# Nanobody substitutions against a bacterial CoA-binding domain-containing protein

Target, a bacterial CoA-binding domain-containing protein (possibly one domain of it): MWTAPDDATIAQILRDTKTIAIVGVSANPDRPSHGVYRYLAEHSPYRIFLVNPTISELDGKTVYPSLDALPETPDVVDVFRRPEELAGIAQEAIDIGARTLWFQLDLVDLDAANKATEAGLQVVMDRCTEIEFARLGPH

Starting nanobody (VHH): EVQLQASGGGLVQAGGSLRLSCAASRSVRSYYYTGWYRQAPGKQRELVASIYSGDTTKYPDSVKGRFAISRDNAENTVYLQMNSLKPEDTAVYYCNTVNSYDEEFWGQGTQVTVSS

The target site combined loop residues, including Asp30, Arg31, Arg81, Arg82, Gln104 to Leu107 and Cys128, with helical residues such as Pro32, Tyr39, Pro83, Glu130, Ile131 and Ala134. Numbering runs sequentially along each chain rather than by an antibody scheme, and all substitutions were in the binder. Structures and outcomes alike came from computational prediction and may differ from real binding. Each candidate was built on, and compared with, the current lead, initially the starting nanobody.

## The aromatic contacts and their neighbours

Tyr32Phe+Tyr33Trp+Ser53His ranked lower. In CDR1, Tyr32 had rested against target Pro32, Leu105 and Cys128 while hydrogen bonding to Gln104 and the Leu105 backbone. Phenylalanine kept the packing but, lacking a hydroxyl, made neither bond. Trp33 gained a bond to the backbone of target Asp30, whereas CDR2 lost its bonds to Asp30 and Glu130. The added packing apparently did not repay these polar losses.

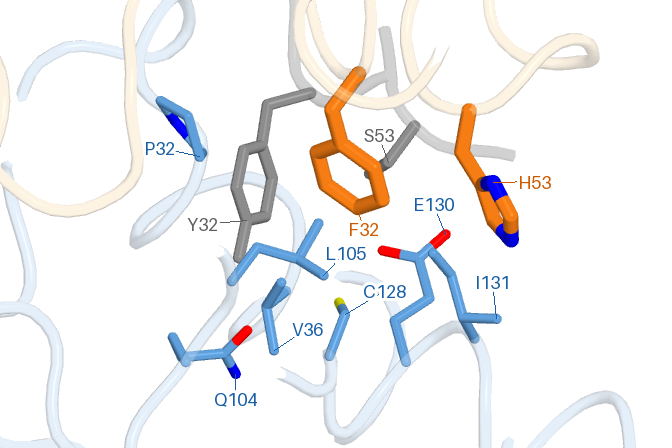
Tyr32Phe and Ser53His near target Gln104, Leu105 and Glu130, with old side chains gray, new ones orange and target residues blue. Each close-up shows one of several predicted models, with close polar atoms joined by dashes; the text counts only contacts that most of the models share.

Tyr31Trp+Tyr101Val underperformed severely in silico. Tyr31 in CDR1 had touched target Ile131, and Tyr101 in CDR3 had lain against target Arg81, Arg82, Pro83 and Leu107. Valine offers far less surface than a ring, but the complex could not be modelled reliably, leaving the cause uncertain.

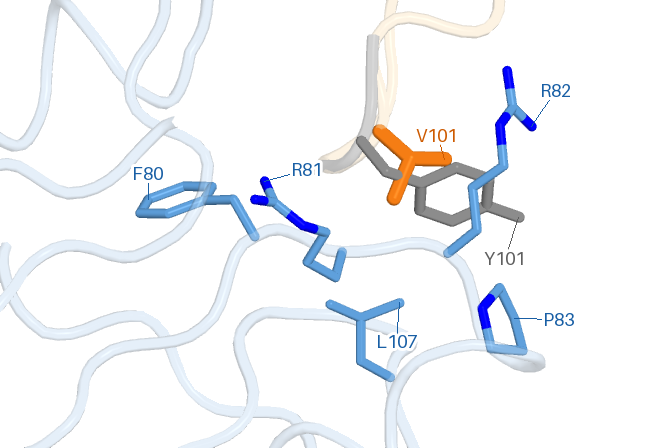
Tyr101Val with target Arg81, Arg82, Pro83 and Leu107.

Arg29Glu+Tyr52His+Tyr101Thr was predicted to weaken binding. CDR1 position 29 lost its salt bridges to target Asp106 and Asp126, although binder Arg26 took over at Asp106. His52 in CDR2 touched target Asp30 without the former hydrogen bond. Thr101 reached only target Arg82, suggesting that it was too small to cover the patch.

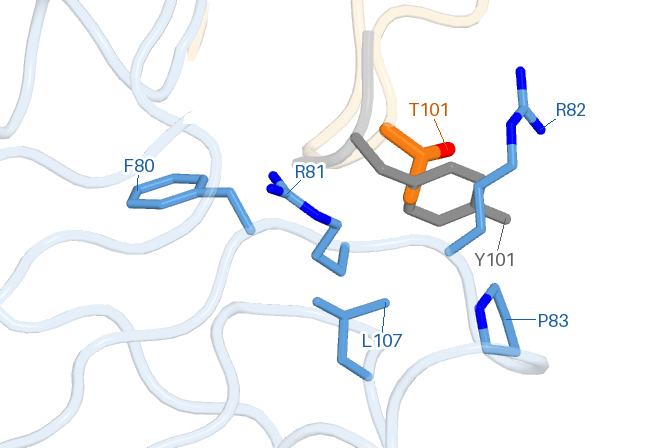
Tyr101Thr beside target Arg81, Arg82, Pro83 and Leu107.

Arg29Phe+Tyr32Asp+Tyr52Val ranked far lower and yielded no dependable binding geometry. It removed a positive charge and two rings together. Aspartate would be expected to suit the largely nonpolar surroundings of target Pro32 and Leu105 poorly, but its share of the loss was unknown.

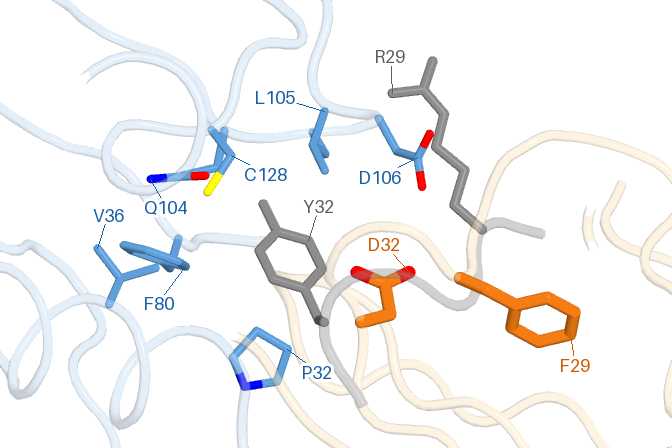
Tyr32Asp and Arg29Phe near target Pro32, Leu105 and Asp106.

Tyr32Trp+Gly54Arg+Tyr101Ile was predicted to diminish binding sharply. Both tyrosines were replaced, along with the CDR2 glycine whose backbone had bonded to target Glu130. The binder's placement was too uncertain for contacts to explain the result.

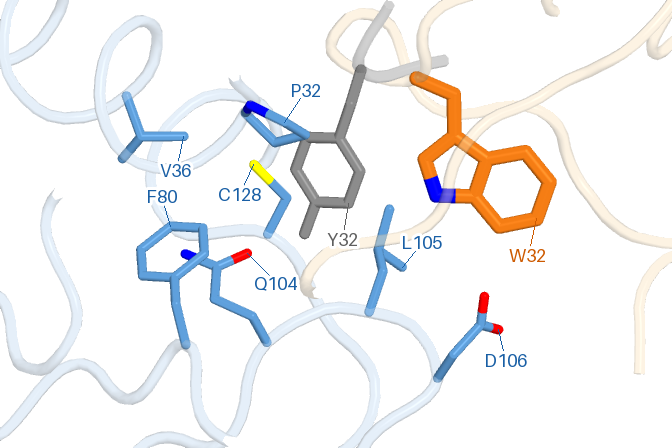
Tyr32Trp among target Pro32, Gln104, Leu105 and Cys128.

Tyr31Phe+Ser53Pro+Asp102Asn underperformed in silico. Phe31 no longer held against target Ile131, and Pro53 touched target Glu130, but both CDR2 hydrogen bonds to that residue disappeared. Asn102 in CDR3 stayed against target Arg31 without a complementary charge. Binder Arg29 also released target Asp106, while binder Glu103 paired with target Arg82, so the cost may have been spread across the interface.

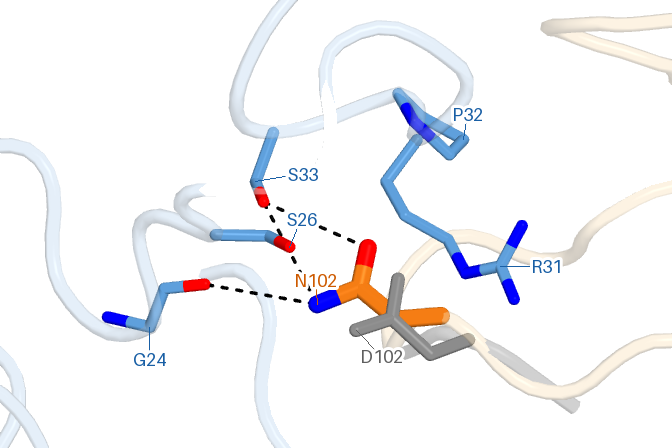
Asp102Asn near target Ser26, Arg31 and Ser33.

## CDR2 and the flanking loops

Ser30Leu+Tyr52Phe+Gly54Leu was predicted to strengthen binding and became the current lead. Leu54 traded glycine's backbone bond for packing against target Tyr39, Glu130, Ile131 and Ala134. Covering this mostly nonpolar helical surface was a plausible source of the gain, though it was not tested alone. Phe52 touched target Asp30 without a hydrogen bond, Leu30 in CDR1 made no persistent contact, and binder Asp102 gained a salt bridge to target Arg31.

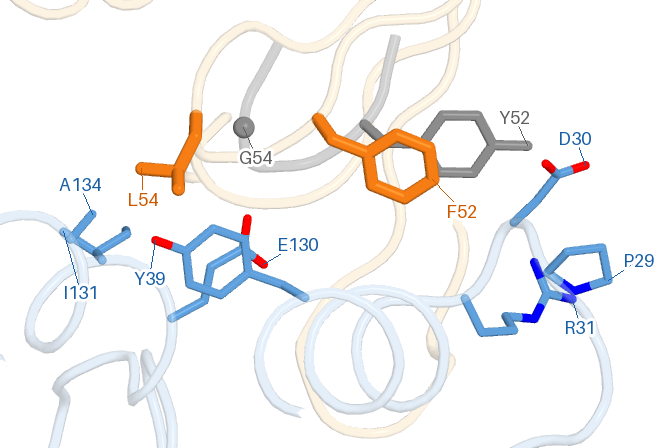
Gly54Leu and Tyr52Phe with target Asp30, Tyr39, Glu130, Ile131 and Ala134.

Tyr32Met+Ser100Val+Tyr101Gln ranked lower. Met32 preserved tyrosine's packing but not its hydrogen bonds. In CDR3, Val100 exchanged serine's bond to the target Leu105 backbone for packing on Phe80, Gln104, Leu105 and Leu107, and Gln101 lost touch with target Arg81 and Arg82. Nonpolar contact seemed a poor replacement for bonds to this target loop.

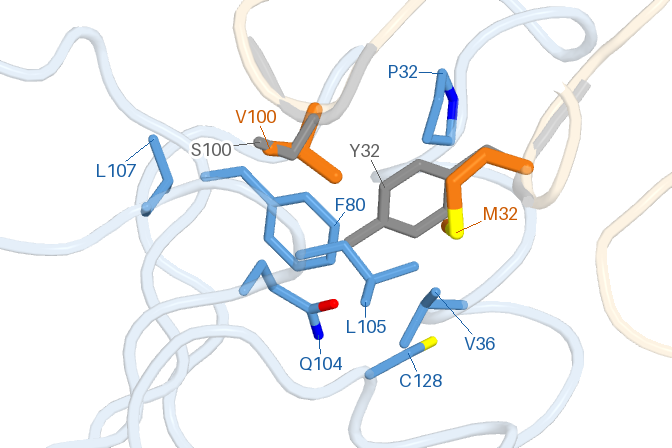
Tyr32Met and Ser100Val near target Phe80, Gln104, Leu105 and Leu107.

Tyr33Trp+Ser100Thr+Glu104Tyr was predicted to diminish binding. Trp33 touched target Asp30 as tyrosine had, and Thr100 kept the backbone bond while adding contact with target Phe80 and Leu107. In CDR3, Tyr104 replaced a salt bridge to target Arg31 with a neutral hydrogen bond, and binder Val98 lost contact with that arginine. A looser hold on it may have contributed.

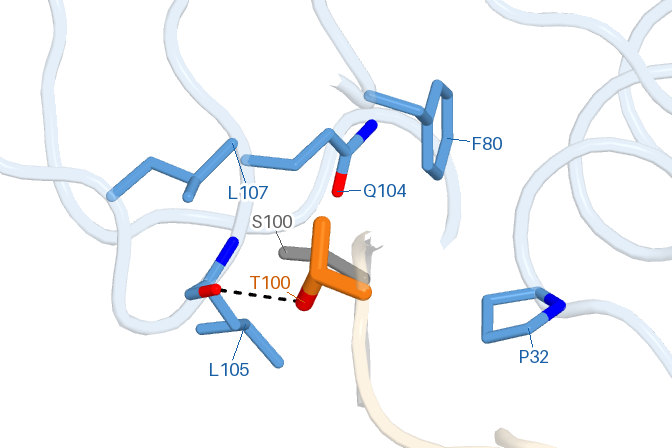
Ser100Thr beside target Phe80, Leu105 and Leu107.

For Ser53Asp+Leu54Trp, the ranking was lower. Asp53 put a negative charge beside target Glu130, where serine had made a hydrogen bond, probably causing repulsion. Despite its size, Trp54 retained only target Tyr39 and Glu130 from leucine's patch. Binder Lys58 gained a salt bridge to target Asp30, but binder Asp102 lost its bridge to target Arg31.

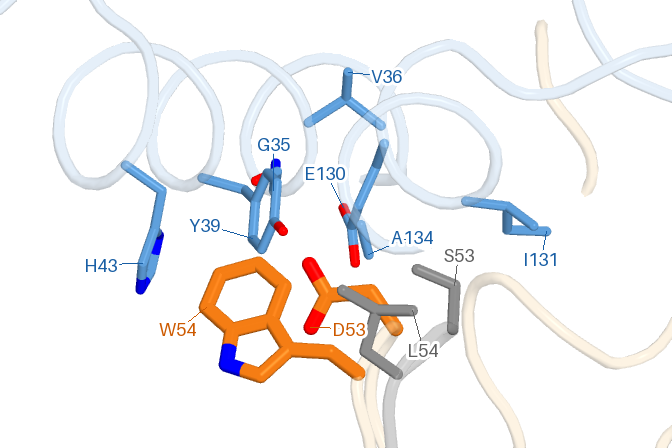
Leu54Trp and Ser53Asp near target Tyr39, Glu130, Ile131 and Ala134.

Arg29Glu+Val98Ile outperformed the current lead in silico and replaced it. Glu29 made no lasting contact, and binder Arg26 again supplied the salt bridge to target Asp106. Ile98 in CDR3 touched target Arg31 and Pro32 as valine had, perhaps more snugly. Since binder Leu54 also released target Ile131 and binder Asp102 lost its salt bridge, the contacts did not readily explain the gain.

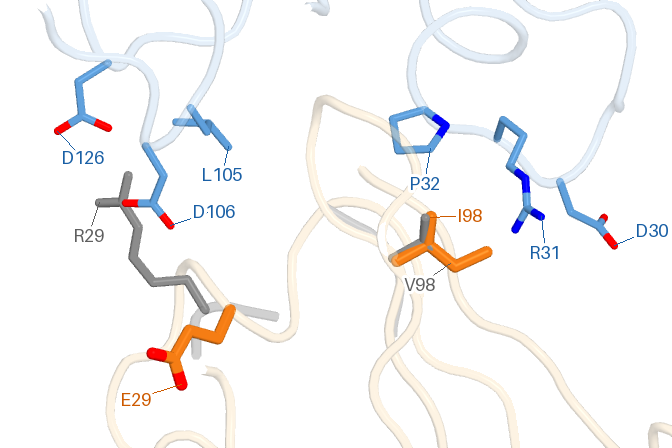
Val98Ile and Arg29Glu with target Arg31, Pro32, Asp106 and Asp126.

## CDR3 and the target's arginine-bearing loops

Asn99Leu+Tyr101Gln+Asp102Tyr was predicted to weaken binding greatly. Position 99 went from grazing target Pro32 to touching Asp106. Gln101 bonded to target Asp106 but left Arg81 and Pro83, while Tyr102 added bonds to target Ser33 and the Gly24 backbone. These new contacts evidently did not compensate, perhaps for the loss of the ring at 101 or the acid beside target Arg31.

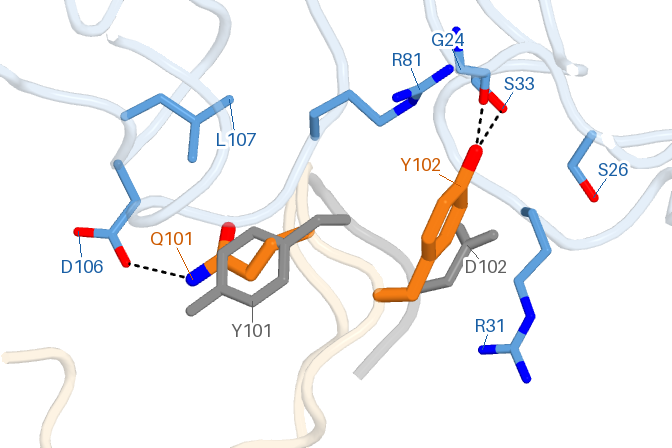
Tyr101Gln and Asp102Tyr near target Gly24, Arg31, Ser33, Arg81 and Asp106.

Tyr32Ile+Phe52Met+Tyr101Arg ranked much lower. Ile32 lost tyrosine's hydrogen bonds and its contact with target Cys128, and Met52 shifted from target Asp30 to Pro32 and Gly35. Arg101 formed a salt bridge with target Asp106 but abandoned Arg81 and Arg82, whose positive charge would be expected to disfavor it.

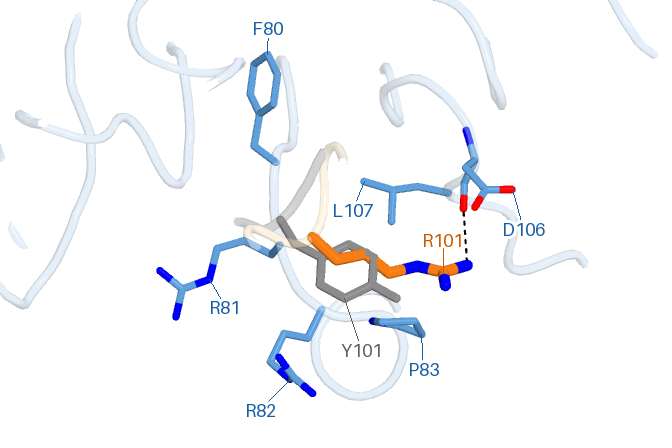
Tyr101Arg with target Arg81, Arg82, Pro83 and Asp106.

Tyr33Trp+Ser100Thr+Asp102Val underperformed by a wide margin in silico. Trp33 and Thr100 made the same contacts as in their earlier pairing. Val102 still touched target Arg31, but binder Glu104 lost its salt bridge there and binder Ile98 withdrew from it. This again suggested a preference for acids around that arginine, although the shared substitutions could have contributed both times.

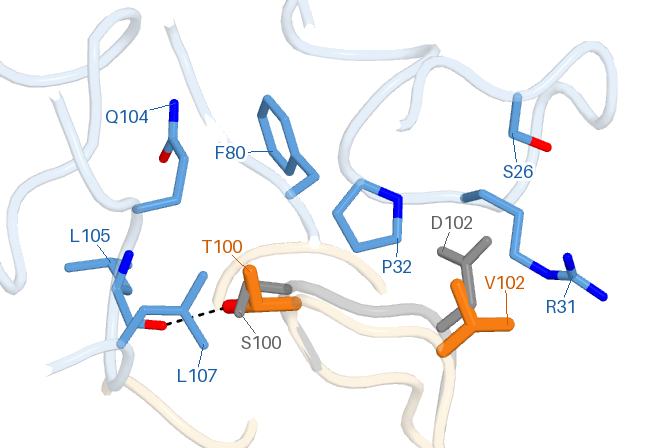
Ser100Thr and Asp102Val near target Arg31, Phe80, Leu105 and Leu107.

## CDR1, CDR2 and the surface around target Leu105

Val28His+Tyr33Asn+Ser53His was predicted to diminish binding markedly. In CDR1, His28 only brushed target Leu105, where valine had packed, and Asn33 swapped ring contact with target Asp30 for a bond to its backbone. His53 kept a hydrogen bond to target Glu130. Binder Tyr32 lost its bond to the target Leu105 backbone, suggesting that CDR1 was less well seated.

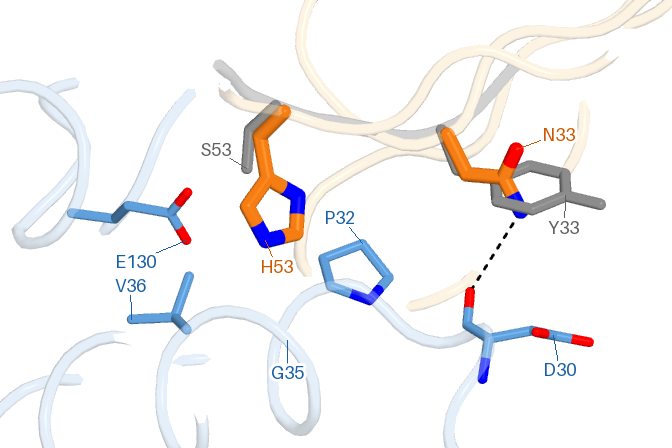
Ser53His and Tyr33Asn beside target Asp30, Gly35 and Glu130.

Arg26Ser+Tyr32Ile+Leu54Arg fell far down the ranking. Ser26 in CDR1 gave up the salt bridge to target Asp106, and Ile32 packed without hydrogen bonding. Arg54 left target Tyr39 and scarcely reached Glu130, despite their opposite charges. Any of these losses could have mattered.

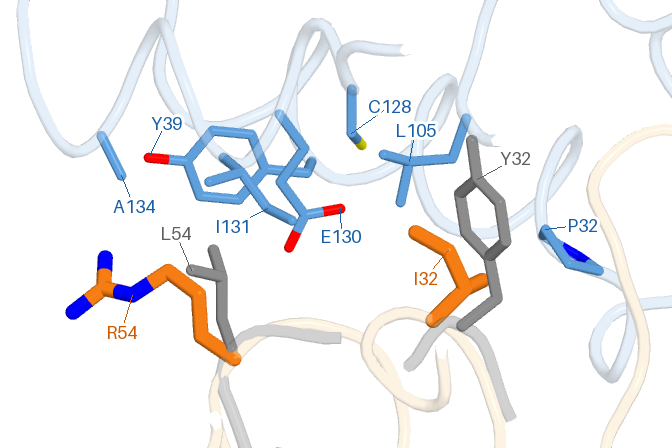
Tyr32Ile and Leu54Arg near target Pro32, Tyr39, Leu105 and Glu130.

Tyr32Phe+Ile98Met+Ser100Asn was predicted to weaken binding substantially. Phe32 again kept the packing without the bonds to target Gln104 and Leu105, consistent with a role for the tyrosine hydroxyl. Met98 lost target Pro32, whereas Asn100 preserved the bond to the target Leu105 backbone and added contact with Phe80.

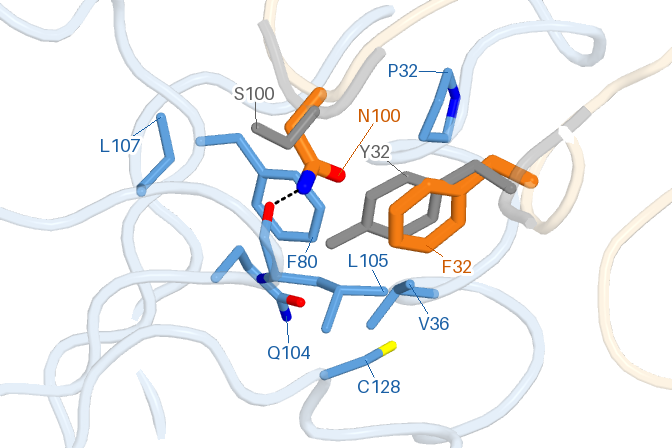
Tyr32Phe and Ser100Asn among target Phe80, Gln104, Leu105 and Cys128.

Tyr31Leu+Ser53Pro+Lys58Arg was predicted to boost binding and became the current lead. Leu31 kept contact with target Leu105 but not Ile131, and Pro53 replaced the hydrogen bond to target Glu130 with packing. In CDR2, Arg58 lost lysine's marginal contact with target Asp30, which binder Phe52 also left, while binder Ser100 gained target Leu107. These contacts offered no clear explanation. Proline may have stiffened CDR2, but it had also appeared in a lower-ranked candidate, so any benefit may have depended on context.

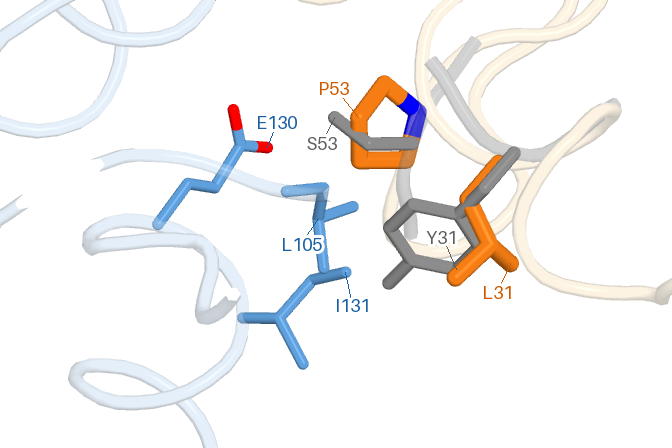
Tyr31Leu and Ser53Pro with target Leu105, Glu130 and Ile131.

## The resulting interface

The best design carried Arg29Glu+Ser30Leu+Tyr31Leu+Tyr52Phe+Ser53Pro+Gly54Leu+Lys58Arg+Val98Ile. It ranked far higher than the starting nanobody, and its interface was predicted with confidence.

Final nanobody: EVQLQASGGGLVQAGGSLRLSCAASRSVELLYYTGWYRQAPGKQRELVASIFPLDTTRYPDSVKGRFAISRDNAENTVYLQMNSLKPEDTAVYYCNTINSYDEEFWGQGTQVTVSS

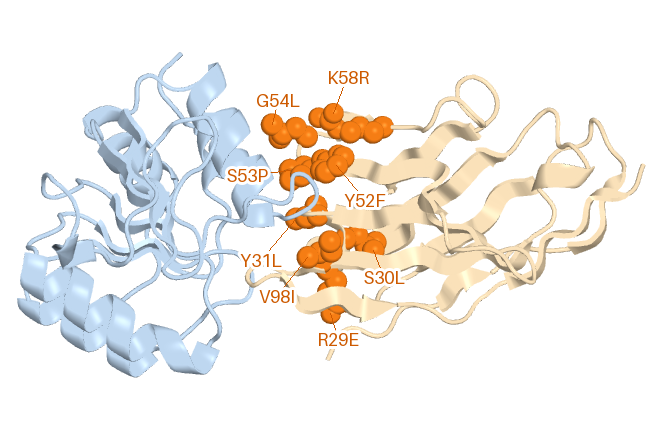
The whole final complex, with the target pale blue, the binder pale orange and side chains that differ from the start as orange spheres.

The predictions favored tyrosine at binder positions 32 and 101. The first combined packing on target Pro32, Leu105 and Cys128 with hydrogen bonds to Gln104 and the Leu105 backbone, and the second spread its ring over target Arg81, Arg82, Pro83 and Leu107. Every candidate replacing either ranked lower, though always alongside other substitutions.

Around these anchors, the predictions favored leucine at binder position 54 against target Tyr39, Glu130 and Ala134, aliphatic residues at 28 and 31 beside target Leu105, and a branched aliphatic residue at 98 against target Arg31 and Pro32. They also favored keeping binder Ser100 bonded to the target Leu105 backbone, binder Tyr33 against target Asp30, binder Arg26 opposite target Asp106, and acids at binder positions 102 and 104 near target Arg31. Binder Arg29 and the CDR2 hydrogen bonds appeared dispensable.

The changes to avoid, on these predictions, were an acid beside target Glu130, tryptophan or arginine at binder position 54, and giving up either anchoring tyrosine for extra packing or new polar contacts.